# Minibinder substitutions against a Burkholderiaceae Nudix hydrolase domain

## The target and its site

The target was a Nudix hydrolase domain-containing protein from Burkholderiaceae. Its site lay along a helix and the neighbouring loops, where a nonpolar patch was bordered by charged side chains.

Target sequence: MKWPSSFSGSKIALFWRREILAYRRDDKPTIPFPGLWDLPEGGREGDETPEECVFREVFEEFGICLSPDRIYWSKLYSATSPNGQPQCFFAGWLTDADVAAIRFGDEGQTWAFMDVDAYLRHPEAIKALQHRVAEFLESHAARLTE

Starting binder, 72 residues: QRRRFSPEERARKKRRFERVVRRVARRLREGHIPSPRTIVRFLAMFIRAFAGDDPELRAELVRLFLEAFRER

Co-folded model of the target and the binder:
Amino acid sequence: MKWPSSFSGSKIALFWRREILAYRRDDKPTIPFPGLWDLPEGGREGDETPEECVFREVFEEFGICLSPDRIYWSKLYSATSPNGQPQCFFAGWLTDADVAAIRFGDEGQTWAFMDVDAYLRHPEAIKALQHRVAEFLESHAARLTE
Amino acid sequence: QRRRFSPEERARKKRRFERVVRRVARRLREGHIPSPRTIVRFLAMFIRAFAGDDPELRAELVRLFLEAFRER
Repeated sequence: MKWPSSFSGSKIALFWRREILAYRRDDKPTIPFPGLWDLPEGGREGDETPEECVFREVFEEFGICLSPDRIYWSKLYSATSPNGQPQCFFAGWLTDADVAAIRFGDEGQTWAFMDVDAYLRHPEAIKALQHRVAEFLESHAARLTE
Repeated sequence: QRRRFSPEERARKKRRFERVVRRVARRLREGHIPSPRTIVRFLAMFIRAFAGDDPELRAELVRLFLEAFRER
């Protein structure tokens, strides 16, 4: 898998059993998608690779040192803004041990594991992300029965 | 000019890295970091992210890492 030399950041769909880890965005009129459910993400810092970016963000938000073997899929998505850079999107499964180790970051963040079907149908989730998750699951549906 | 960060920016990056080091140390004490290799992997990632191509800052962050995990 070859990544572009320039990317805006990394986002990840982290599943556990039949649930997906999501968070509520701040409900401020000055930001995009106010109050909607979003997925773990972070902007690129320094010279990090897309993988390093996502592992850093998972540690910063959840306090776990995610193993690379949790990642089953990745895809590059075009920027949604006229002068934006592409975003790297990852998908993978957490183990029960990973979930037991989670320590959420600062107060004020609203993190939740949400049933995947409820997430995909949720009226207050970012639509583009629901589509990306659905795309991943079309090729990996068997993992939901494990 | 290869130096990208002002003294104020360097101080902010240093403080952020110090918080990361403390959190990694806490997670280790809690038994949630499986190996010393994992510590090296993550702290090296953070140094790459925070120092960019500022060699003075990079050297300082490496020193902080070594001090934190080589205490006697």

The binder laid two helices across the target's Phe55, Phe59 and Cys65, with the target's Glu45, Glu52, Arg56, Glu60 and Arg103 around them. All structures and binding outcomes here were predicted by computer, and none was measured. Substitutions always refer to the binder, and each design was compared with the baseline, the best design up to that point.

## Helix 1 and the Phe59 patch

Design 1 combined Q1P, R16K and R23F, and ranked far worse than the starting binder. Binder Arg16 had formed salt bridges with target Glu45 and Glu60. Binder Arg23 had rested on target Phe59 while hydrogen bonding to the backbone of Phe59, Glu60 and Arg103, which a phenyl ring cannot do. Binder Gln1 had no lasting contact. No reliable complex emerged, so the cause remained open.

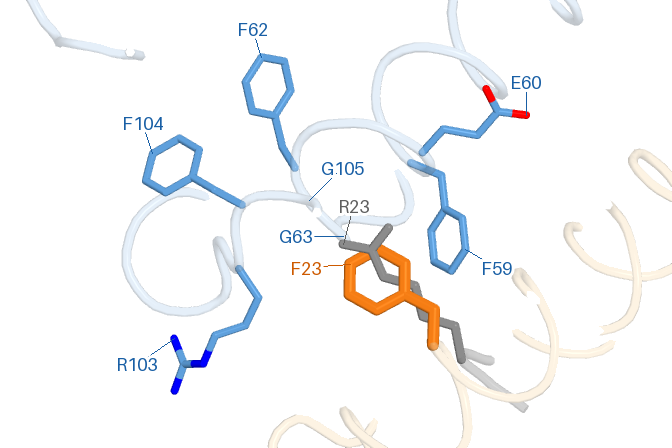
R23F near target Phe59, Glu60 and Arg103, with the old side chain in gray, the new one in orange and target residues in blue. Dashes in these pictures mark polar contacts in a single prediction; some don't hold up in repeat predictions, and the text doesn't count them.

Design 2, with R23K, E30Q, I33V and F50Y, also underperformed badly in silico and could not be placed with confidence. Lysine kept the charge at binder position 23 but offered fewer hydrogen-bond donors. Glutamine removed the charge that had paired binder Glu30 with target Arg103, and valine shortened a side chain lying against target Cys65. Binder Phe50 had only grazed the target.

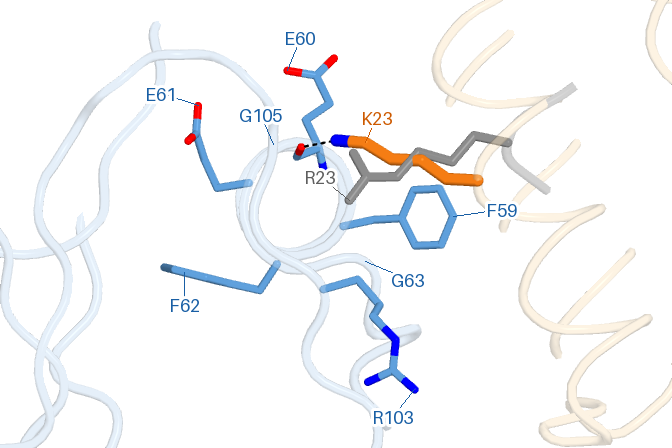
R23K beside target Phe59, Glu60 and Arg103.

In design 3, R23F, T38E and D53R were together predicted to be strongly deleterious. Binder Phe23 lay against target Phe59, Gly63 and Arg103, and binder Arg53 made a new salt bridge with target Asp47. Binder Glu38, however, lost the contact threonine had made with target Cys65. A carboxylate may have suited that nonpolar spot poorly, although Arg23's hydrogen bonds had gone too.

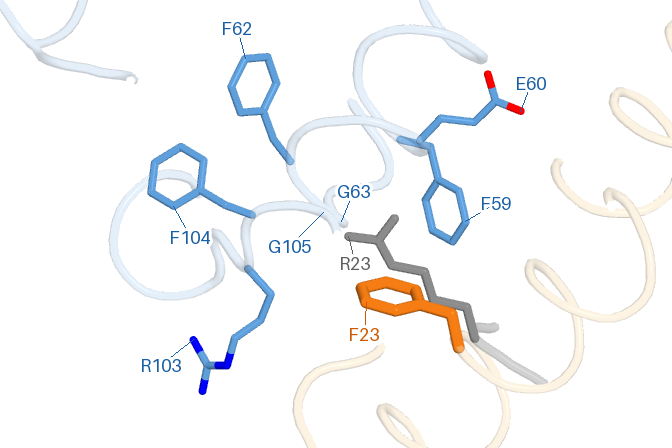
R23F among target Phe59, Gly63 and Arg103.

Design 4 carried R16K, R23L, R41F and F42M and ranked about level with the baseline, which stayed in place. Binder Lys16 paired only with target Glu45, and binder Leu23 kept target Phe59 without the backbone bonds. Binder Phe41 gave up arginine's hold on target Leu66 and Pro68, while binder Met42 reached target Phe59 and Cys65 but missed Phe55. New contacts, including binder Lys13 with target Glu45 and binder Val20 with target Glu60, may have offset these losses.

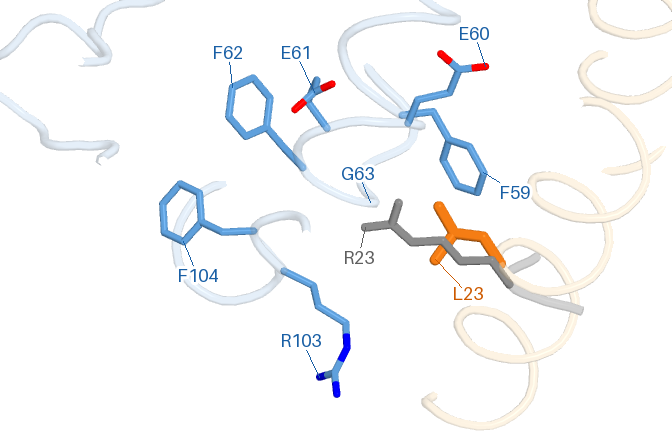
R23L next to target Phe59, Glu60 and Arg103.

Q1P, R23F and F42M made up design 5, which ranked far below the baseline. It removed both binder Arg23's hydrogen bonds and binder Phe42's ring from the area around target Phe59. Design 4 had tolerated similar losses, and without a dependable binding pose the difference went unexplained.

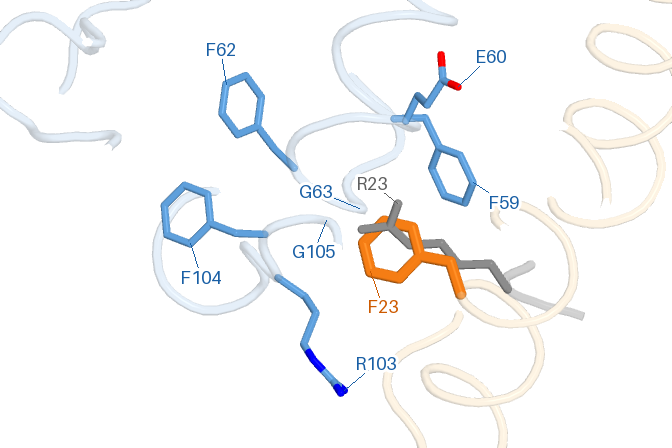
R23F with target Phe59, Gly63 and Arg103 nearby.

## Helix 2 and the margins of the site

Design 6 introduced K13W, R27K, M45N and F50R, and underperformed by a wide margin in silico. Binder Arg27 had lain across target Phe59 and bonded to the backbone of Gly63 and Ala101, a role lysine might fill poorly. Asparagine put a short polar group where binder Met45 had covered target Glu52, Phe55 and Arg56. Binder positions 13 and 50 had made little or no contact. No trustworthy pose was available to test these explanations.

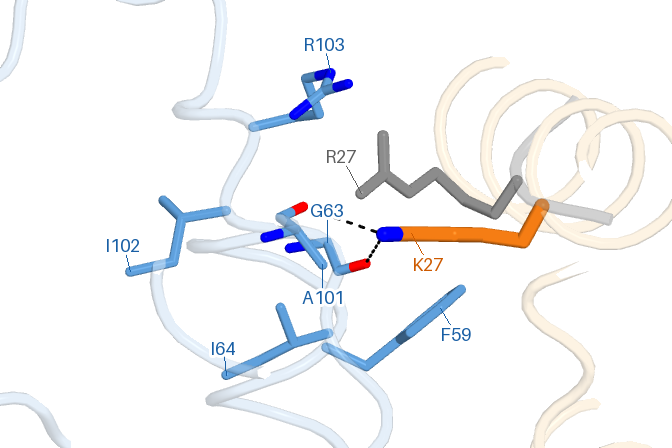
R27K beside target Phe59, Gly63, Ala101 and Arg103.

With R23L, H32F, F42M and F50M, design 7 ranked worse. Binder Leu23 again kept only target Phe59, and binder Met42 again missed target Phe55. Binder Phe32 touched target Ala101 as histidine had, and Met50 stayed peripheral. Binder Ile33 also lost target Cys65, and binder Arg41 lost target Leu66 and Pro68. Unlike in design 4, no new contacts appeared, which may explain the lower rank.

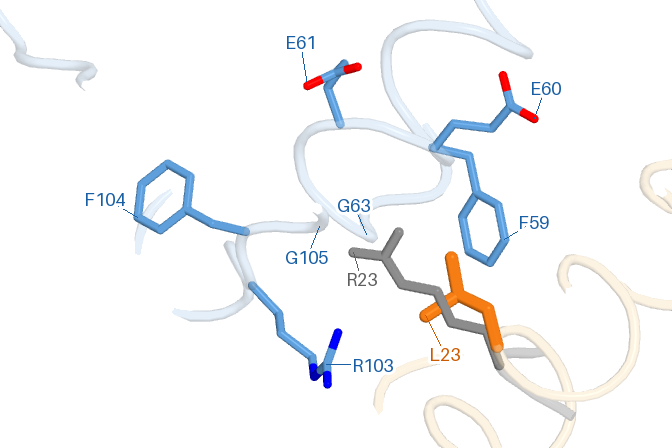
R23L near target Phe59, Glu60 and Gly63.

The F42M, A49N and G52N set in design 8 was predicted to be highly deleterious, and no convincing complex formed. Binder Ala49 had sat against target Glu45 with a backbone hydrogen bond to target Gly46, which binder Gly52 also brushed. Larger side chains may have crowded this close approach, adding to the loss of the Phe42 ring.

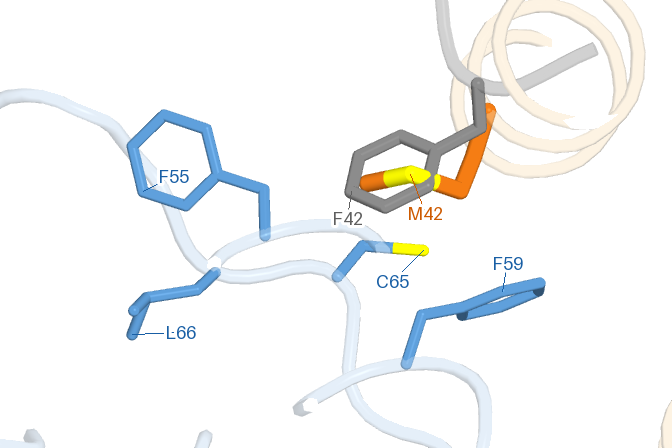
F42M facing target Phe55, Phe59, Cys65 and Leu66.

Design 9 brought V24W, R41I and R48K, and ranked much worse. Binder Trp24 extended valine's contact with target Phe59 to Cys65, while binder Ile33 lost Cys65, possibly displaced by the large ring. Binder Ile41 no longer held target Leu66 or Pro68, and binder Arg23 lost its bond to target Glu60. Binder Lys48 preserved the salt bridge with target Glu52. Several contacts were gained elsewhere, so the size of the drop was not well explained.

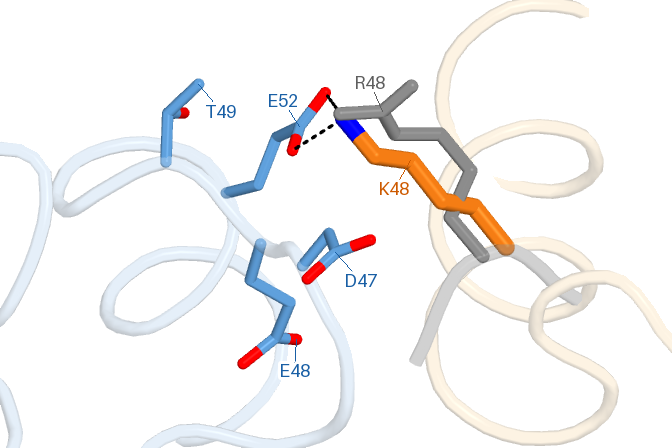
R48K near target Asp47, Glu48 and Glu52.

R26K, F42E and F50Y left design 10 far behind the baseline in silico, with no credible pose. Lysine kept a positive charge at binder position 26, close to target Arg103, and tyrosine altered a marginal contact. The likeliest problem was binder Glu42, whose charge replaced a ring nestled against target Phe55, Phe59 and Cys65.

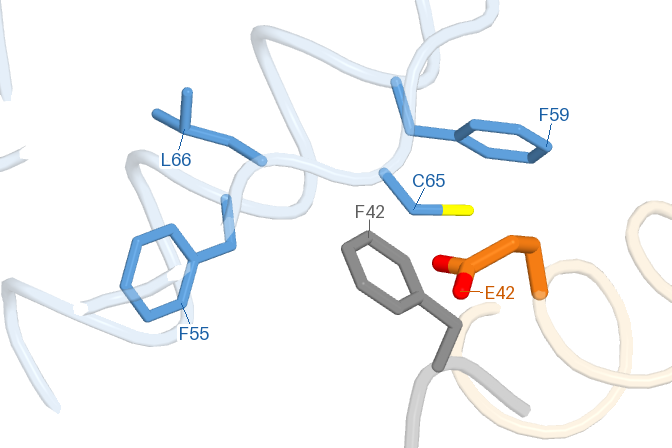
F42E at target Phe55, Phe59 and Cys65.

Design 11, bearing R16H, F42L and M45Q, ranked far worse and likewise gave no reliable pose. Histidine, shorter and mostly neutral, was unlikely to reproduce binder Arg16's salt bridges. The other substitutions made the binder's cover over target Phe55 smaller at position 42 and more polar at position 45. Their separate effects could not be told apart.

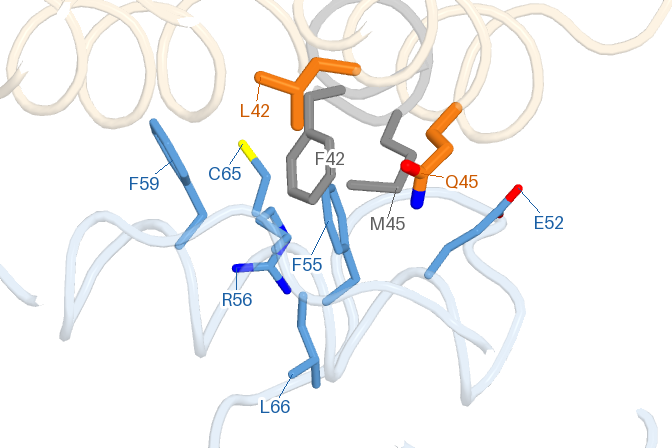
F42L and M45Q around target Glu52, Phe55, Arg56 and Phe59.

## The Arg103 edge and the acidic loop

Design 12 joined R23F, R26E and D53R, and outperformed the baseline in silico. Binder Glu26 turned a like-charge encounter with target Arg103 into a salt bridge. Binder Phe23 traded backbone hydrogen bonds for packing against target Phe59, Gly63 and Arg103, and binder Arg53 paired with target Asp47.

Design 3 had shared R23F and D53R, so the very different result came from adding R26E, keeping Thr38, or both. All three substitutions were carried forward in the new baseline.

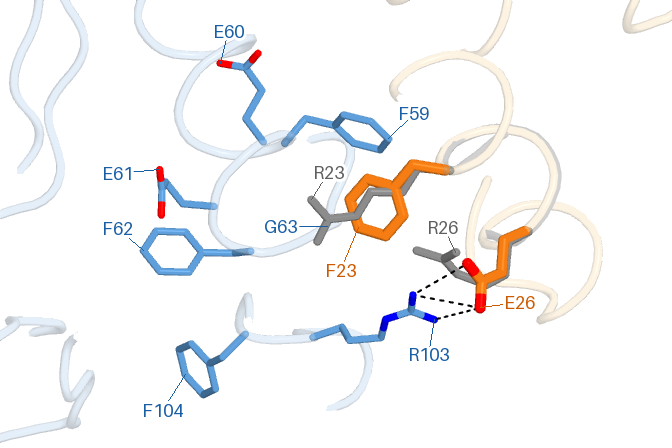
R23F and R26E beside target Phe59, Gly63 and Arg103.

Design 13 applied R16K, F23R, R41F and F42M to that baseline and ranked far worse. The restored binder Arg23 touched target Phe59, but of its original backbone bonds it recovered only the one to target Arg103. As in design 4, binder Lys16 lost target Glu60, binder Phe41 made no lasting contact, and binder Met42 lost target Phe55. The combined losses plausibly accounted for the decline.

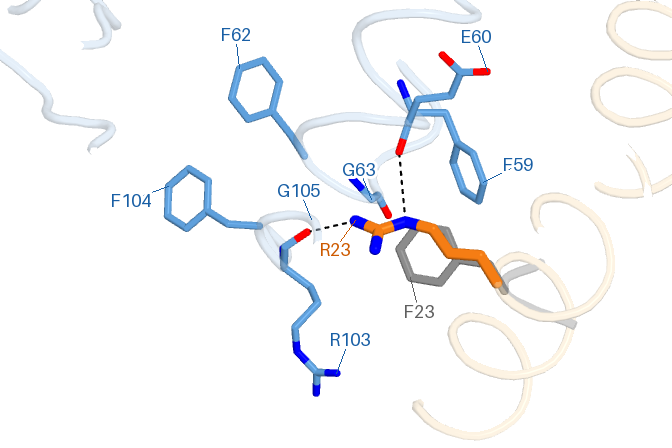
F23R near target Phe59, Glu60 and Arg103.

## Packing along the target helix

In design 14, V20L, M45I, L64T and E71Q were jointly predicted to be beneficial. Binder Leu20 reached target Phe59 and Glu60, where the shorter valine had made no steady contact. Binder Ile45 retained methionine's partners, target Glu52, Phe55 and Arg56, with a less flexible side chain. Binder positions 64 and 71 stayed off the interface.

Binder Lys13 also gained a salt bridge with target Glu45, and binder Arg48 a backbone hydrogen bond with target Asp47, though binder Phe46 lost target Glu60. The added packing was a plausible cause, but no substitution was isolated. All four entered the baseline.

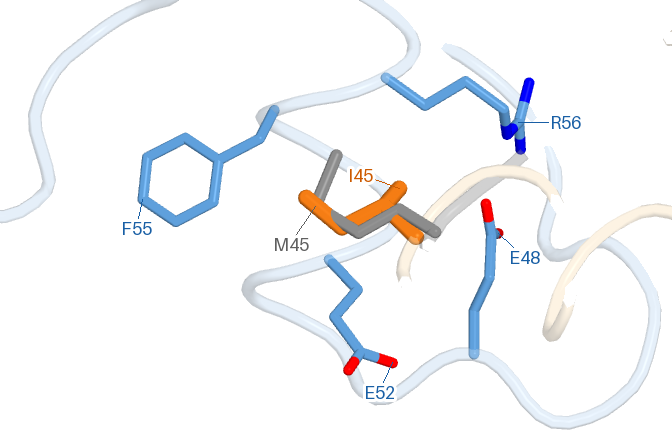
M45I against target Glu52, Phe55 and Arg56.

Design 15, with Q1P, S6P and F42M, underperformed this baseline in silico. Binder positions 1 and 6 had no lasting target contact before or after. Binder Met42 once more missed target Phe55, and binder Ile45 lost target Arg56. This pointed to the missing aromatic ring, although an indirect effect of the prolines could not be excluded.

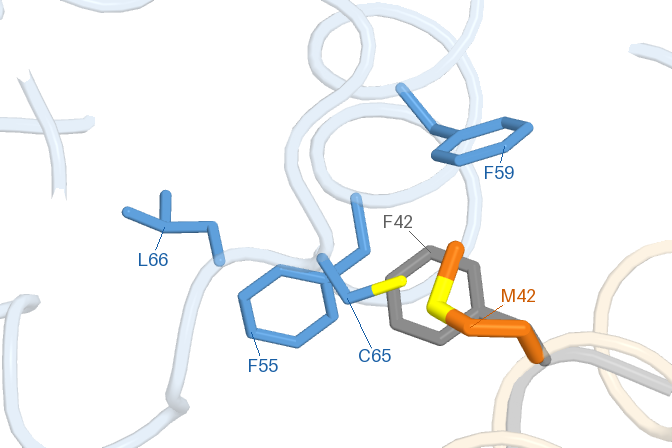
F42M beside target Phe55, Phe59 and Cys65.

R19E, F23L and F42D, in design 16, were predicted to be severely deleterious, and the binder found no dependable pose. Binder Arg19 had made no steady contact, and leucine replaced the ring lying on target Phe59 and Gly63. Binder Asp42 brought a charge to the nonpolar patch, as glutamate had in design 10, and was the most likely cause.

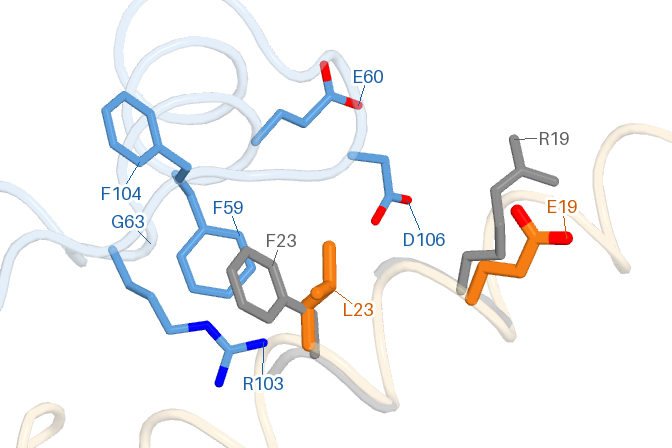
F23L and R19E, overlaid on the baseline's pose, near target Phe59, Glu60 and Arg103.

## What the target wants

Design 14 was the best overall, ranking far above the start with a confidently predicted interface. It carried V20L, R23F, R26E, M45I, D53R, L64T and E71Q.

Final binder: QRRRFSPEERARKKRRFERLVRFVAERLREGHIPSPRTIVRFLAIFIRAFAGRDPELRAELVRTFLEAFRQR

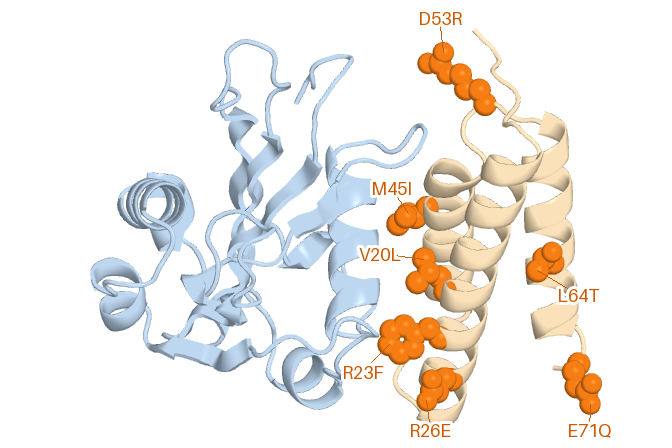
The final complex, with the target in pale blue, the binder in pale orange and side chains that differ from the start as orange spheres.

The predictions favored nonpolar cover over target Phe55, Phe59 and Cys65. Binder Phe42 spanned all three, and no design that replaced it ranked better. Binder Leu20, Phe23, Val24 and Phe46 surrounded target Phe59, binder Ile45 covered target Phe55, and binder Ile33 and Thr38 met target Cys65. Phe23 depended on its context, appearing in a better-ranked design only alongside Glu26.

Around the rim, the predictions favored complementary charge. Binder Glu26 and Glu30 faced target Arg103, binder Lys13 and Arg16 faced target Glu45, with Arg16 also reaching Glu60, and binder Arg48 and Arg53 met target Glu52 and Asp47. Binder Arg27 and Arg41 supplied hydrogen bonds to the target's backbone.

The predictions argued against acids at binder positions 38 and 42, polar amides at 45, and larger side chains at 24 and 49. Each came with other substitutions, so these were patterns rather than isolated effects.